The target is the putative ribonuclease YeeF from Gammaproteobacteria, possibly a single domain of it.

Target sequence: MSFYCFIVSVYTYETDHLGRVVNVKGKLKLSPLGNKDRNESHRSLYRQKKYGPDVARSEDKVEQYDGGHLIATLFIGPAEKINMIPQLRRKNQNRKIDGQWYNMERDWAVLLESDPPSEVDIEINIAYEDDQETPKTLWVDSTIDGIIQPREEFEN

Starting minibinder: QLTDEERARKYIKSILKYDADYFDEDYTDEEFDEIVKNAVIHEESTGNKKTFTANGEEYSGTLYKKQ

Folding the sequences together gives this model.
């Protein structure tokens, strides 16, 4: 159950009573900078190594986490803490078949750049264990041109 | 209008270009076009998501088929 609802950029965020983001939804748009903004956004996310690791360390997580954006800057995701979570490094940086979060974002970018461009609407839900700030599970629902896609689930 | 295969290869091309740009990999236009031409689309998929082999590597991507 959400406690607050925020519109940040073109996306709607909901938080729980602890101020943790539990839901994000909106229609994806590409940044006007295109590939350049995508590259700078991903390098910036990769370099934001303090928030994610500090939170994960404080929660005794043994695997490596980074500060990841729920909505990438490539899609005009806001540079706000509400849009950042500790994300498991190994699943978000692999470019092949098992780099699931990366592959999902790449597919969205390709769809938005197609001719004619596809419309992509997304909804991210985040579940936590107890009062931890590191998400346990994320799941993403989406539509492409109004067609519902299979849900994608991510263990974090 | 594009055939289903031509549409799929267009998406494969876009996926491979995104990957190359993201990982700062250089391909000549000729090498890139040859990789797309020889890519193999696999039938095991659900919905619009399919796997394909390109340049000896397996990929997963949305090979969207417009209705």
């Amino acid at each position: 159950m959400s406690f607050y609802c925020f519109i940040v950029s073109v996306y709607t965020y909901e938080t729980d009573h602890l101020g943790r983001v539990v839901n994000v939804k909106g229609k994806l748009k590409l940044s006007p900078l295109g590939n350049k903004d995508r590259n700078e956004s991903h390098r910036s996310l990769y370099r934001q190594k303090k928030y994610g690791p500090d939170v994960a360390r404080s929660e005794d997580k043994v695997e490596q986490y980074d500060g990841g954006h729920l909505i990438a800057t490539l899609f005009i995701g806001p540079a706000e803490k509400i849009n950042m979570i500790p994300q498991l490094r190994r699943k978000n940086q692999n470019r092949k078949i098992d780099g699931q979060w990366y592959n999902m974002e790449r597919d969205w970018a390709v769809l938005l750049e197609s001719d004619p461009p596809s419309e992509v609407d997304i909804e991210i839900n985040i579940a936590y264990e107890d009062d931890q700030e590191t998400p346990k599970t994320l799941w993403v629902d989406s539509t492409i041109d109004g067609i519902i896609q299979p849900r994608e689930e991510f263990e974090n | 209008q594009l055939t289903d295969e031509e549409r799929a290869r267009k998406y494969i091309k876009s996926i491979l270009k995104y990957d190359a740009d993201y990982f700062d990999e250089d391909y000549t236009d000729e090498e890139f076009d040859e990789i797309v031409k020889n890519a193999v689309i696999h039938e095991e998929s659900t919905g619009n998501k399919k796997t394909f082999t390109a340049n000896g590597e397996e990929y997963s991507g949305t090979l969207y088929k417009k209705q």

All structures and binding effects described here are computed, not measured.

The first step changes phenylalanine 23 to tryptophan in the binder's first helix, where the phenyl ring rests against the target's Arg95 and Tyr102. The replacement is predicted to weaken binding, and the starting design remains the incumbent. No reliable pose emerges, perhaps because the larger indole does not fit here.

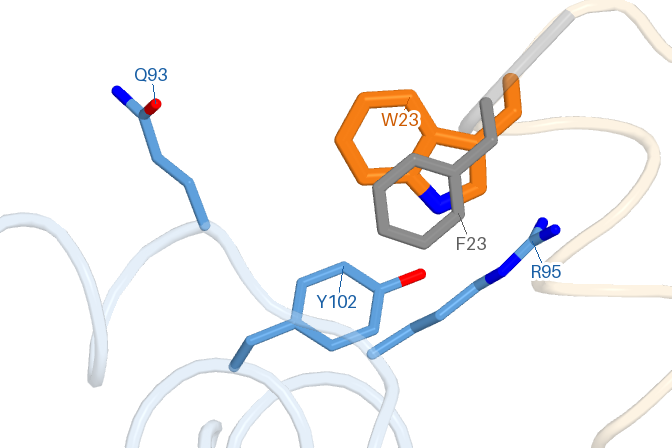
Phenylalanine 23 to tryptophan near the target's Gln93, Arg95 and Tyr102, with the old side chain gray, the new one orange and target residues blue. Throughout, dashed lines are the polar contacts of just the one model drawn; the text goes by what most predictions agree on, which may be fewer bonds.

In the same helix, isoleucine 15 to leucine alters a contact with the target's Arg106 and Val110. This is expected to hurt, and it is not kept. The complex cannot be modelled with confidence. Since both side chains are hydrophobic and equal in size, the position may depend on isoleucine's particular branching.

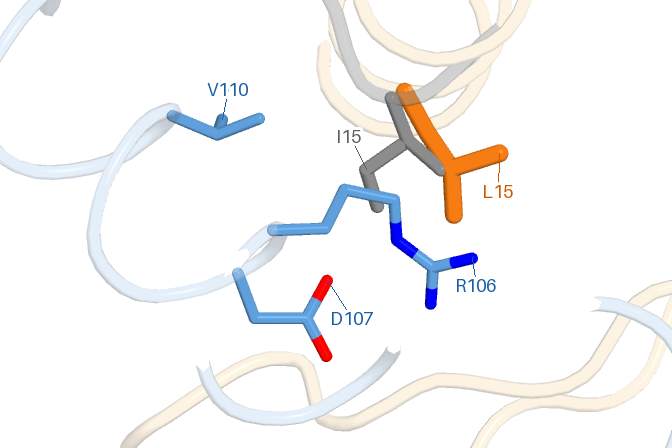
Isoleucine 15 to leucine beside the target's Arg106, Asp107 and Val110.

Aspartate 24 to serine concerns a binder loop residue with no persistent target contact. The design ranks about level with the incumbent, which stays. Serine makes no lasting contact either, so the negative charge seems to matter little.

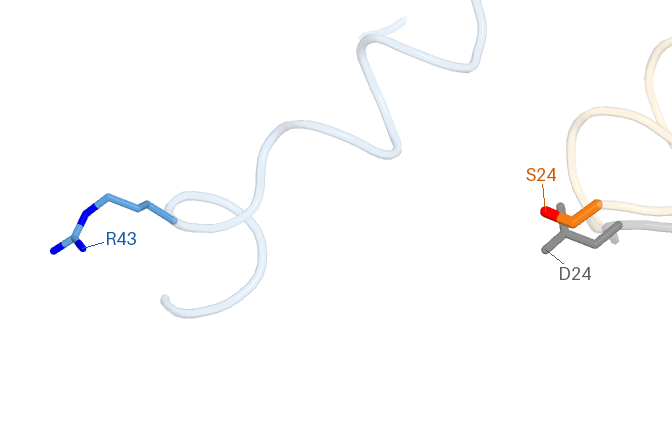
Aspartate 24 to serine, shown with the target's Arg43.

The next step, tyrosine 22 to leucine, removes a first-helix ring that lies against the target's Tyr102. The variant ranks lower and is set aside. Its placement on the target is uncertain; a branched aliphatic group may be a poor substitute for a flat ring against Tyr102.

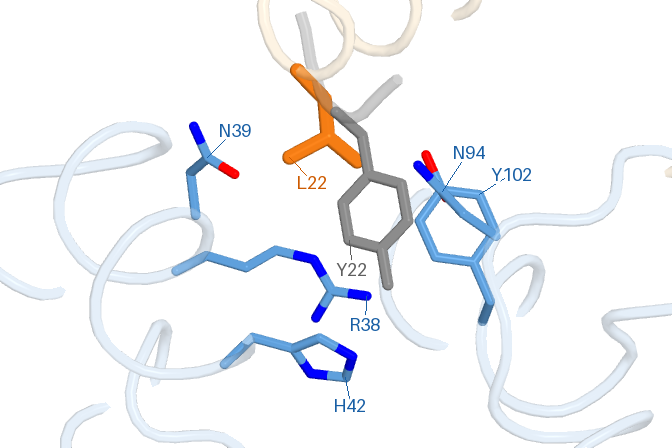
Tyrosine 22 to leucine among the target's Arg38, Asn39, His42, Asn94 and Tyr102.

The same contact with the target's Tyr102 is then varied by changing tyrosine 22 to histidine. This is predicted to improve binding, and the design becomes the incumbent. His22 preserves the contact, while the binder's distant Lys66 gains a hydrogen bond to the backbone of the target's Pro116. Taken with the leucine result, this suggests that the site prefers an aromatic ring, and that a smaller one may let the binder seat better.

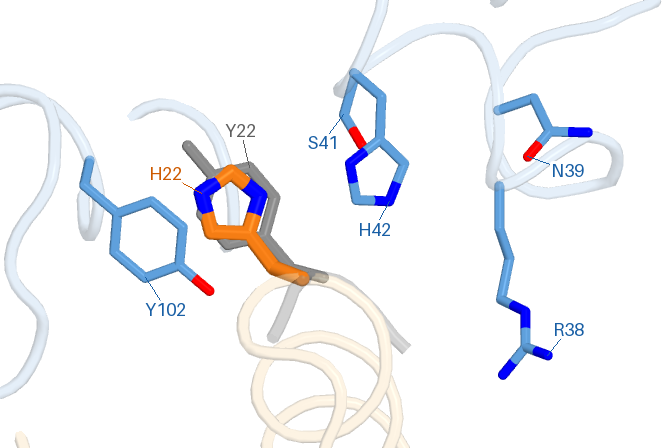
Tyrosine 22 to histidine with the target's Arg38, Asn39, Ser41, His42 and Tyr102.

Tyrosine 11 to tryptophan enlarges a first-helix residue that leans on the target's Val110 and Leu111. Predicted binding is essentially unchanged, so tyrosine is retained. Trp11 only grazes the target's Asp107. The binder's Ser60 gains a hydrogen bond to Asn103, and its Tyr64 reaches Asp107 and Trp108. However, its Lys49 and Thr62 lose their polar links to Asp107, and its Glu57 leaves Lys96. These gains and losses plausibly cancel.

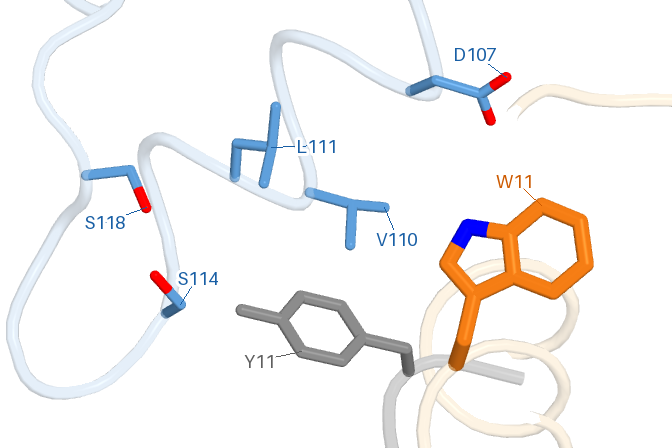
Tryptophan in place of tyrosine 11, near the target's Asp107, Val110, Leu111 and Ser114.

Earlier in that helix, arginine 7 to serine replaces a residue with no stable hold on the target. The change is predicted to strengthen binding greatly, and it joins His22 in the incumbent. Ser7 forms no stable contact either, so the contacts do not explain the gain.

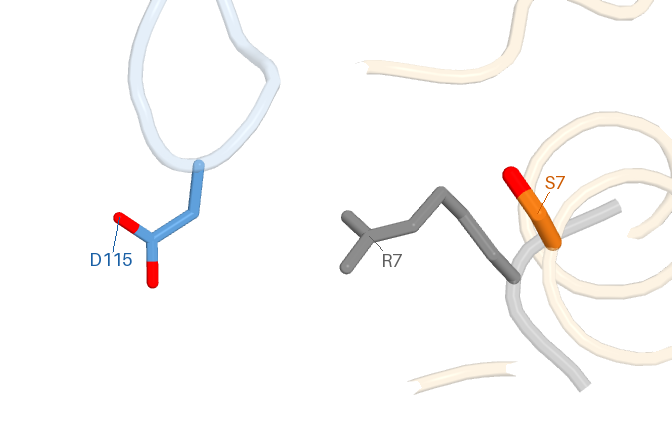
Arginine 7 to serine, shown with the target's Asp115.

Lysine 66 to asparagine acts on the binder's C-terminal loop. The lysine hydrogen-bonds to the target's Ser114, Ser118 and Pro116 backbone, and lies along Asp115 and Pro116. The design ranks far lower and is discarded. Asn66 has no lasting contact, the binder's Tyr11 and Tyr64 leave the target's Leu111, and its Thr62 loses a hydrogen bond to Asp107. Lysine's reach and charged amine probably anchor this end of the binder.

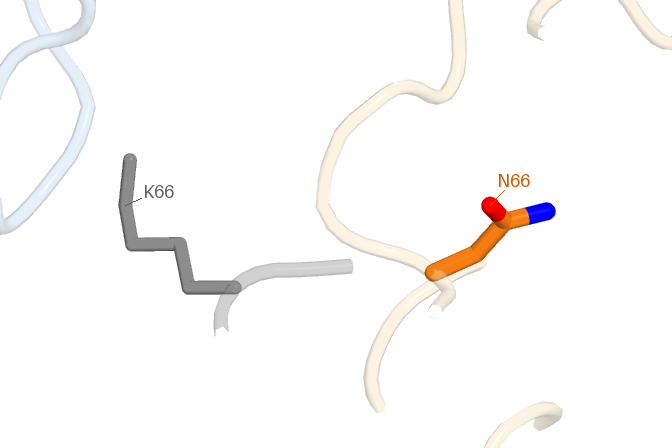
Lysine 66 to asparagine, with the old binder laid onto the new pose and no target residue close enough to draw.

At the binder's terminus, glutamine 67 to tyrosine replaces a residue that does not consistently touch the target. The replacement is predicted to impair binding, and glutamine stays. Tyr67 does settle against the target's Ile147, so an added contact need not help; the cause of the decline is unclear.

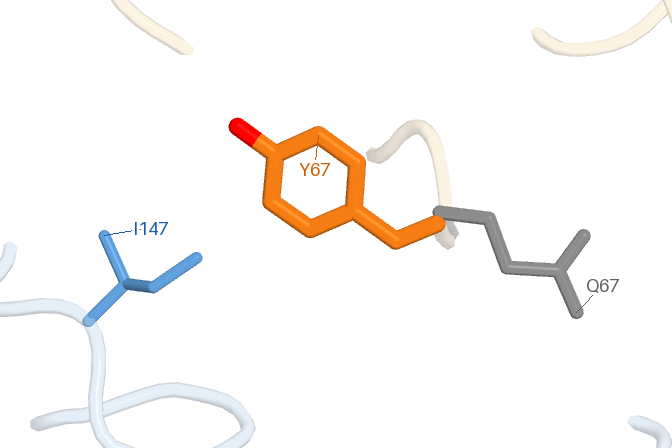
Glutamine 67 to tyrosine beside the target's Ile147.

Serine 14 to isoleucine returns to the first helix, where the small serine sits against the target's Val110. The variant is expected to hurt binding badly and is dropped. It yields no trustworthy pose. Although isoleucine suits valine chemically, there is probably too little room for it between the helix and the target.

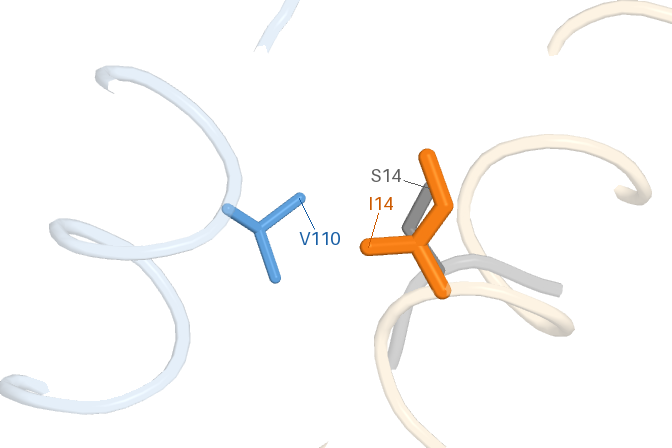
Serine 14 to isoleucine opposite the target's Val110.

Tyrosine 11 to phenylalanine removes the hydroxyl from the ring that meets the target's Val110 and Leu111. Binding is predicted to weaken sharply, and the incumbent stands. Phe11 keeps both contacts, but three binder-to-target links disappear: Lys49 to Asp107, Tyr64 to Asp145 and Lys66 to Ser114. Since tryptophan is tolerated in an earlier design, the position may need a ring bearing a polar group, although no hydrogen bond from Tyr11 to the target is seen.

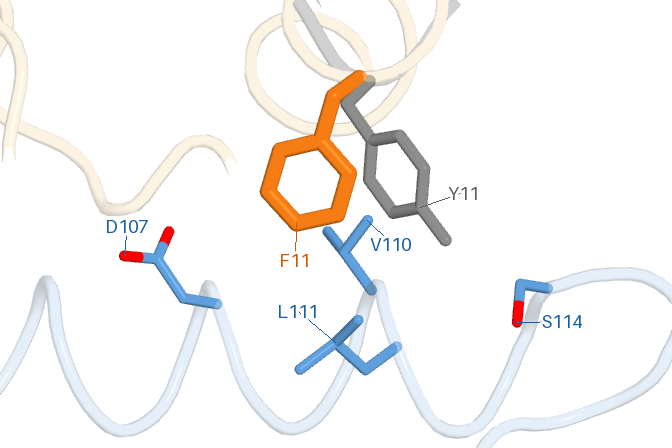
Tyrosine 11 to phenylalanine with the target's Asp107, Val110, Leu111 and Ser114.

Serine 14 to alanine likewise removes a hydroxyl, here from the residue facing the target's Val110. The design ranks about the same, and serine remains. Ala14 maintains the contact. Alongside the isoleucine result, this implies that small size matters more here than polarity.

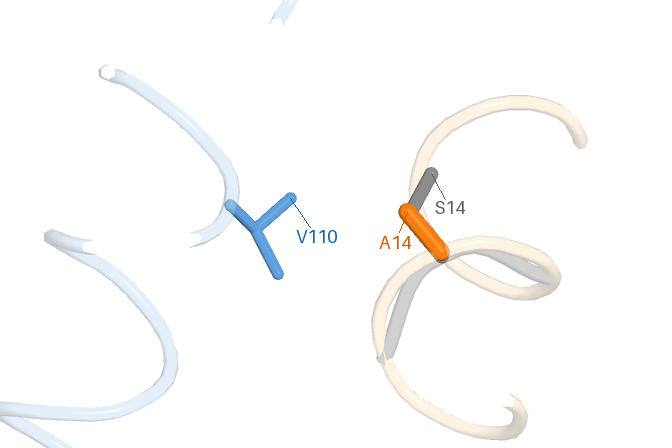
Serine 14 to alanine opposite the target's Val110.

In the binder's second strand, glutamate 58 to threonine changes a residue that just brushes the target's Lys96 and Ile97. This is expected to hurt and is not carried forward. Thr58 keeps only a faint contact with Lys96. Losing a negative charge near that lysine could be responsible, though such marginal contacts are thin evidence.

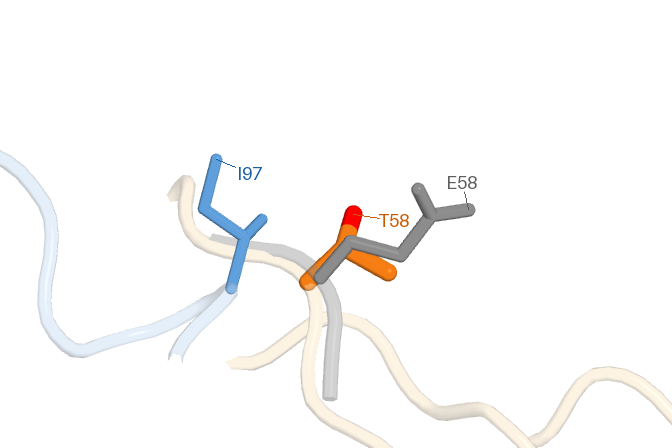
Glutamate 58 to threonine near the target's Ile97.

Tyrosine 18 to glutamine replaces a first-helix ring bedded against the target's Tyr102, Arg106 and Ala109. The variant ranks much lower, so tyrosine stays. Gln18 touches Arg106, Ala109 and Val110 but not Tyr102. The binder's Asp19 switches its salt bridge from Arg106 to Arg95, and its Asp21 and His22 reach the target's Asn35 and Arg38. Meanwhile, the binder's Lys49 and Thr62 lose contacts with Asp107. The broad ring likely holds the helix in register as a flexible amide cannot.

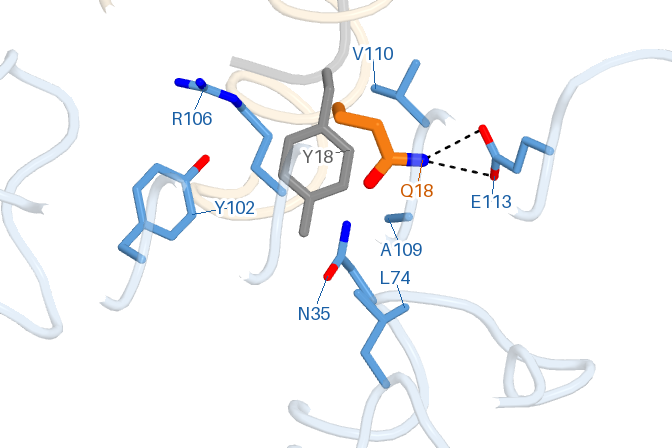
Tyrosine 18 to glutamine among the target's Leu74, Tyr102, Arg106, Ala109 and Val110.

One turn back, isoleucine 15 to glutamine puts an amide where the incumbent's side chain presses on the target's Arg106. It is predicted to impair binding severely and is rejected. Gln15 contacts Arg106 and Val110 and even hydrogen-bonds to Asp107. That bond may not repay the cost of enclosing a polar group, and the leucine result suggests that isoleucine's shape matters as well.

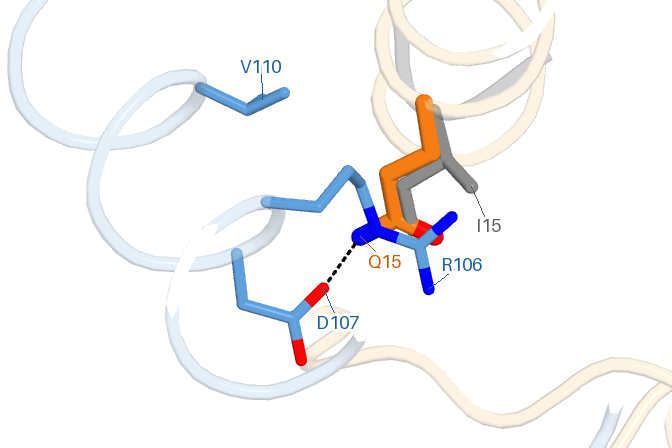
Isoleucine 15 to glutamine beside the target's Arg106, Asp107 and Val110.

Glycine 61 to tyrosine adds a side chain to the second strand, at a point of slight contact with the target's Arg106 and Asp107. A large loss of binding is predicted, and glycine is kept. Tyr61 itself hardly engages either residue. The binder's Asp19 trades Arg106 for Arg95, its Lys49 loses Asp107 and its Tyr11 leaves Leu111, while its Tyr64 picks up Asp107 and Gln149. The added bulk probably disturbs how the strand and helix sit together on the target.

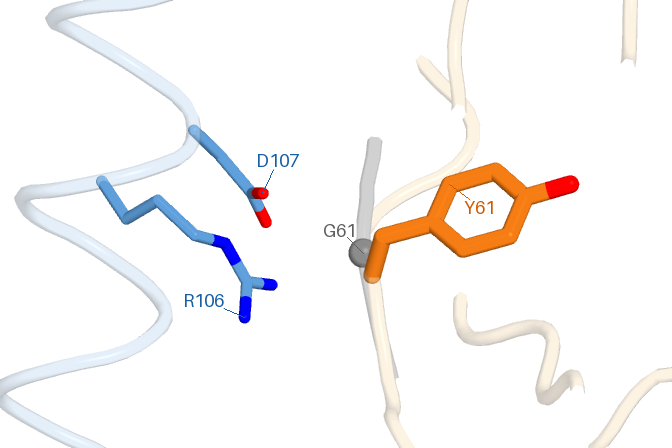
Glycine 61 to tyrosine near the target's Arg106 and Asp107.

Lysine 66 to glutamine revisits the binder residue that engages the target's Ser114, Asp115, Pro116 and Ser118. The design ranks far below the incumbent and is not adopted. The pose shifts, Gln66 merely skims the target's Ile147, and the binder's Tyr11 and Tyr64 lose Leu111, with Tyr64 also leaving Ile144. Neither amide stands in for lysine, which suggests that this target loop needs the longer, positively charged side chain.

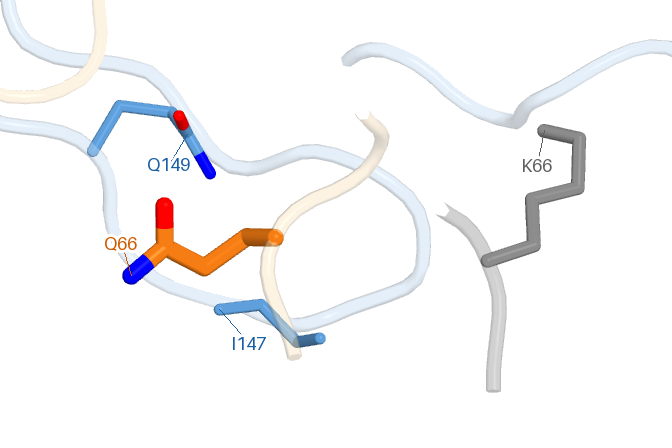
Lysine 66 to glutamine near the target's Ile147 and Gln149, with the old binder laid onto the new pose.

The best design overall carries two replacements, arginine 7 to serine and tyrosine 22 to histidine. It ranks far higher than the starting design, and its interface is modelled with confidence.

Final sequence: QLTDEESARKYIKSILKYDADHFDEDYTDEEFDEIVKNAVIHEESTGNKKTFTANGEEYSGTLYKKQ

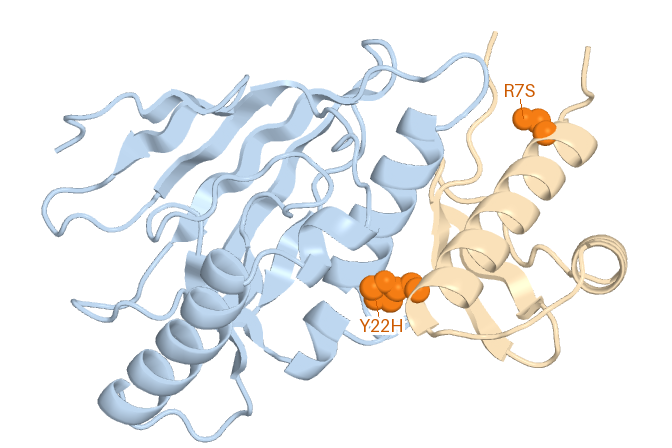
The final complex, with the target pale blue, the binder pale orange and the side chains that differ from the start as orange spheres.

For this target, the predictions favor a binder helix fitted closely to the surface running from Tyr102 to Leu111. On that helix, they favor a polar aromatic residue at 11, serine or alanine at 14, isoleucine at 15, tyrosine at 18, histidine at 22 and phenylalanine at 23. Serine is strongly preferred to arginine at 7, for reasons the contacts leave open. Beyond the helix, they favor glutamate at 58, glycine at 61 and lysine at 66, which reaches the target loop from Ser114 to Ser118.

Other modelled contacts are never varied directly. The binder's Asp19, Glu25 and Glu57 pair with the target's Arg106, Arg95 and Lys96, and its Lys49 pairs with Asp107 and Glu152. The binder's Ser60 and Thr62 hydrogen-bond to Arg106 and Asp107, while its Tyr64 covers Leu111 and Ile144 and bonds to Asp145.

The predictions disfavor added bulk at binder positions 14, 23, 61 and 67, phenylalanine at 11, leucine at 15 or 22, and amides at 15, 18 or 66. Preserving the fit of the existing contacts appears to matter more than adding new ones.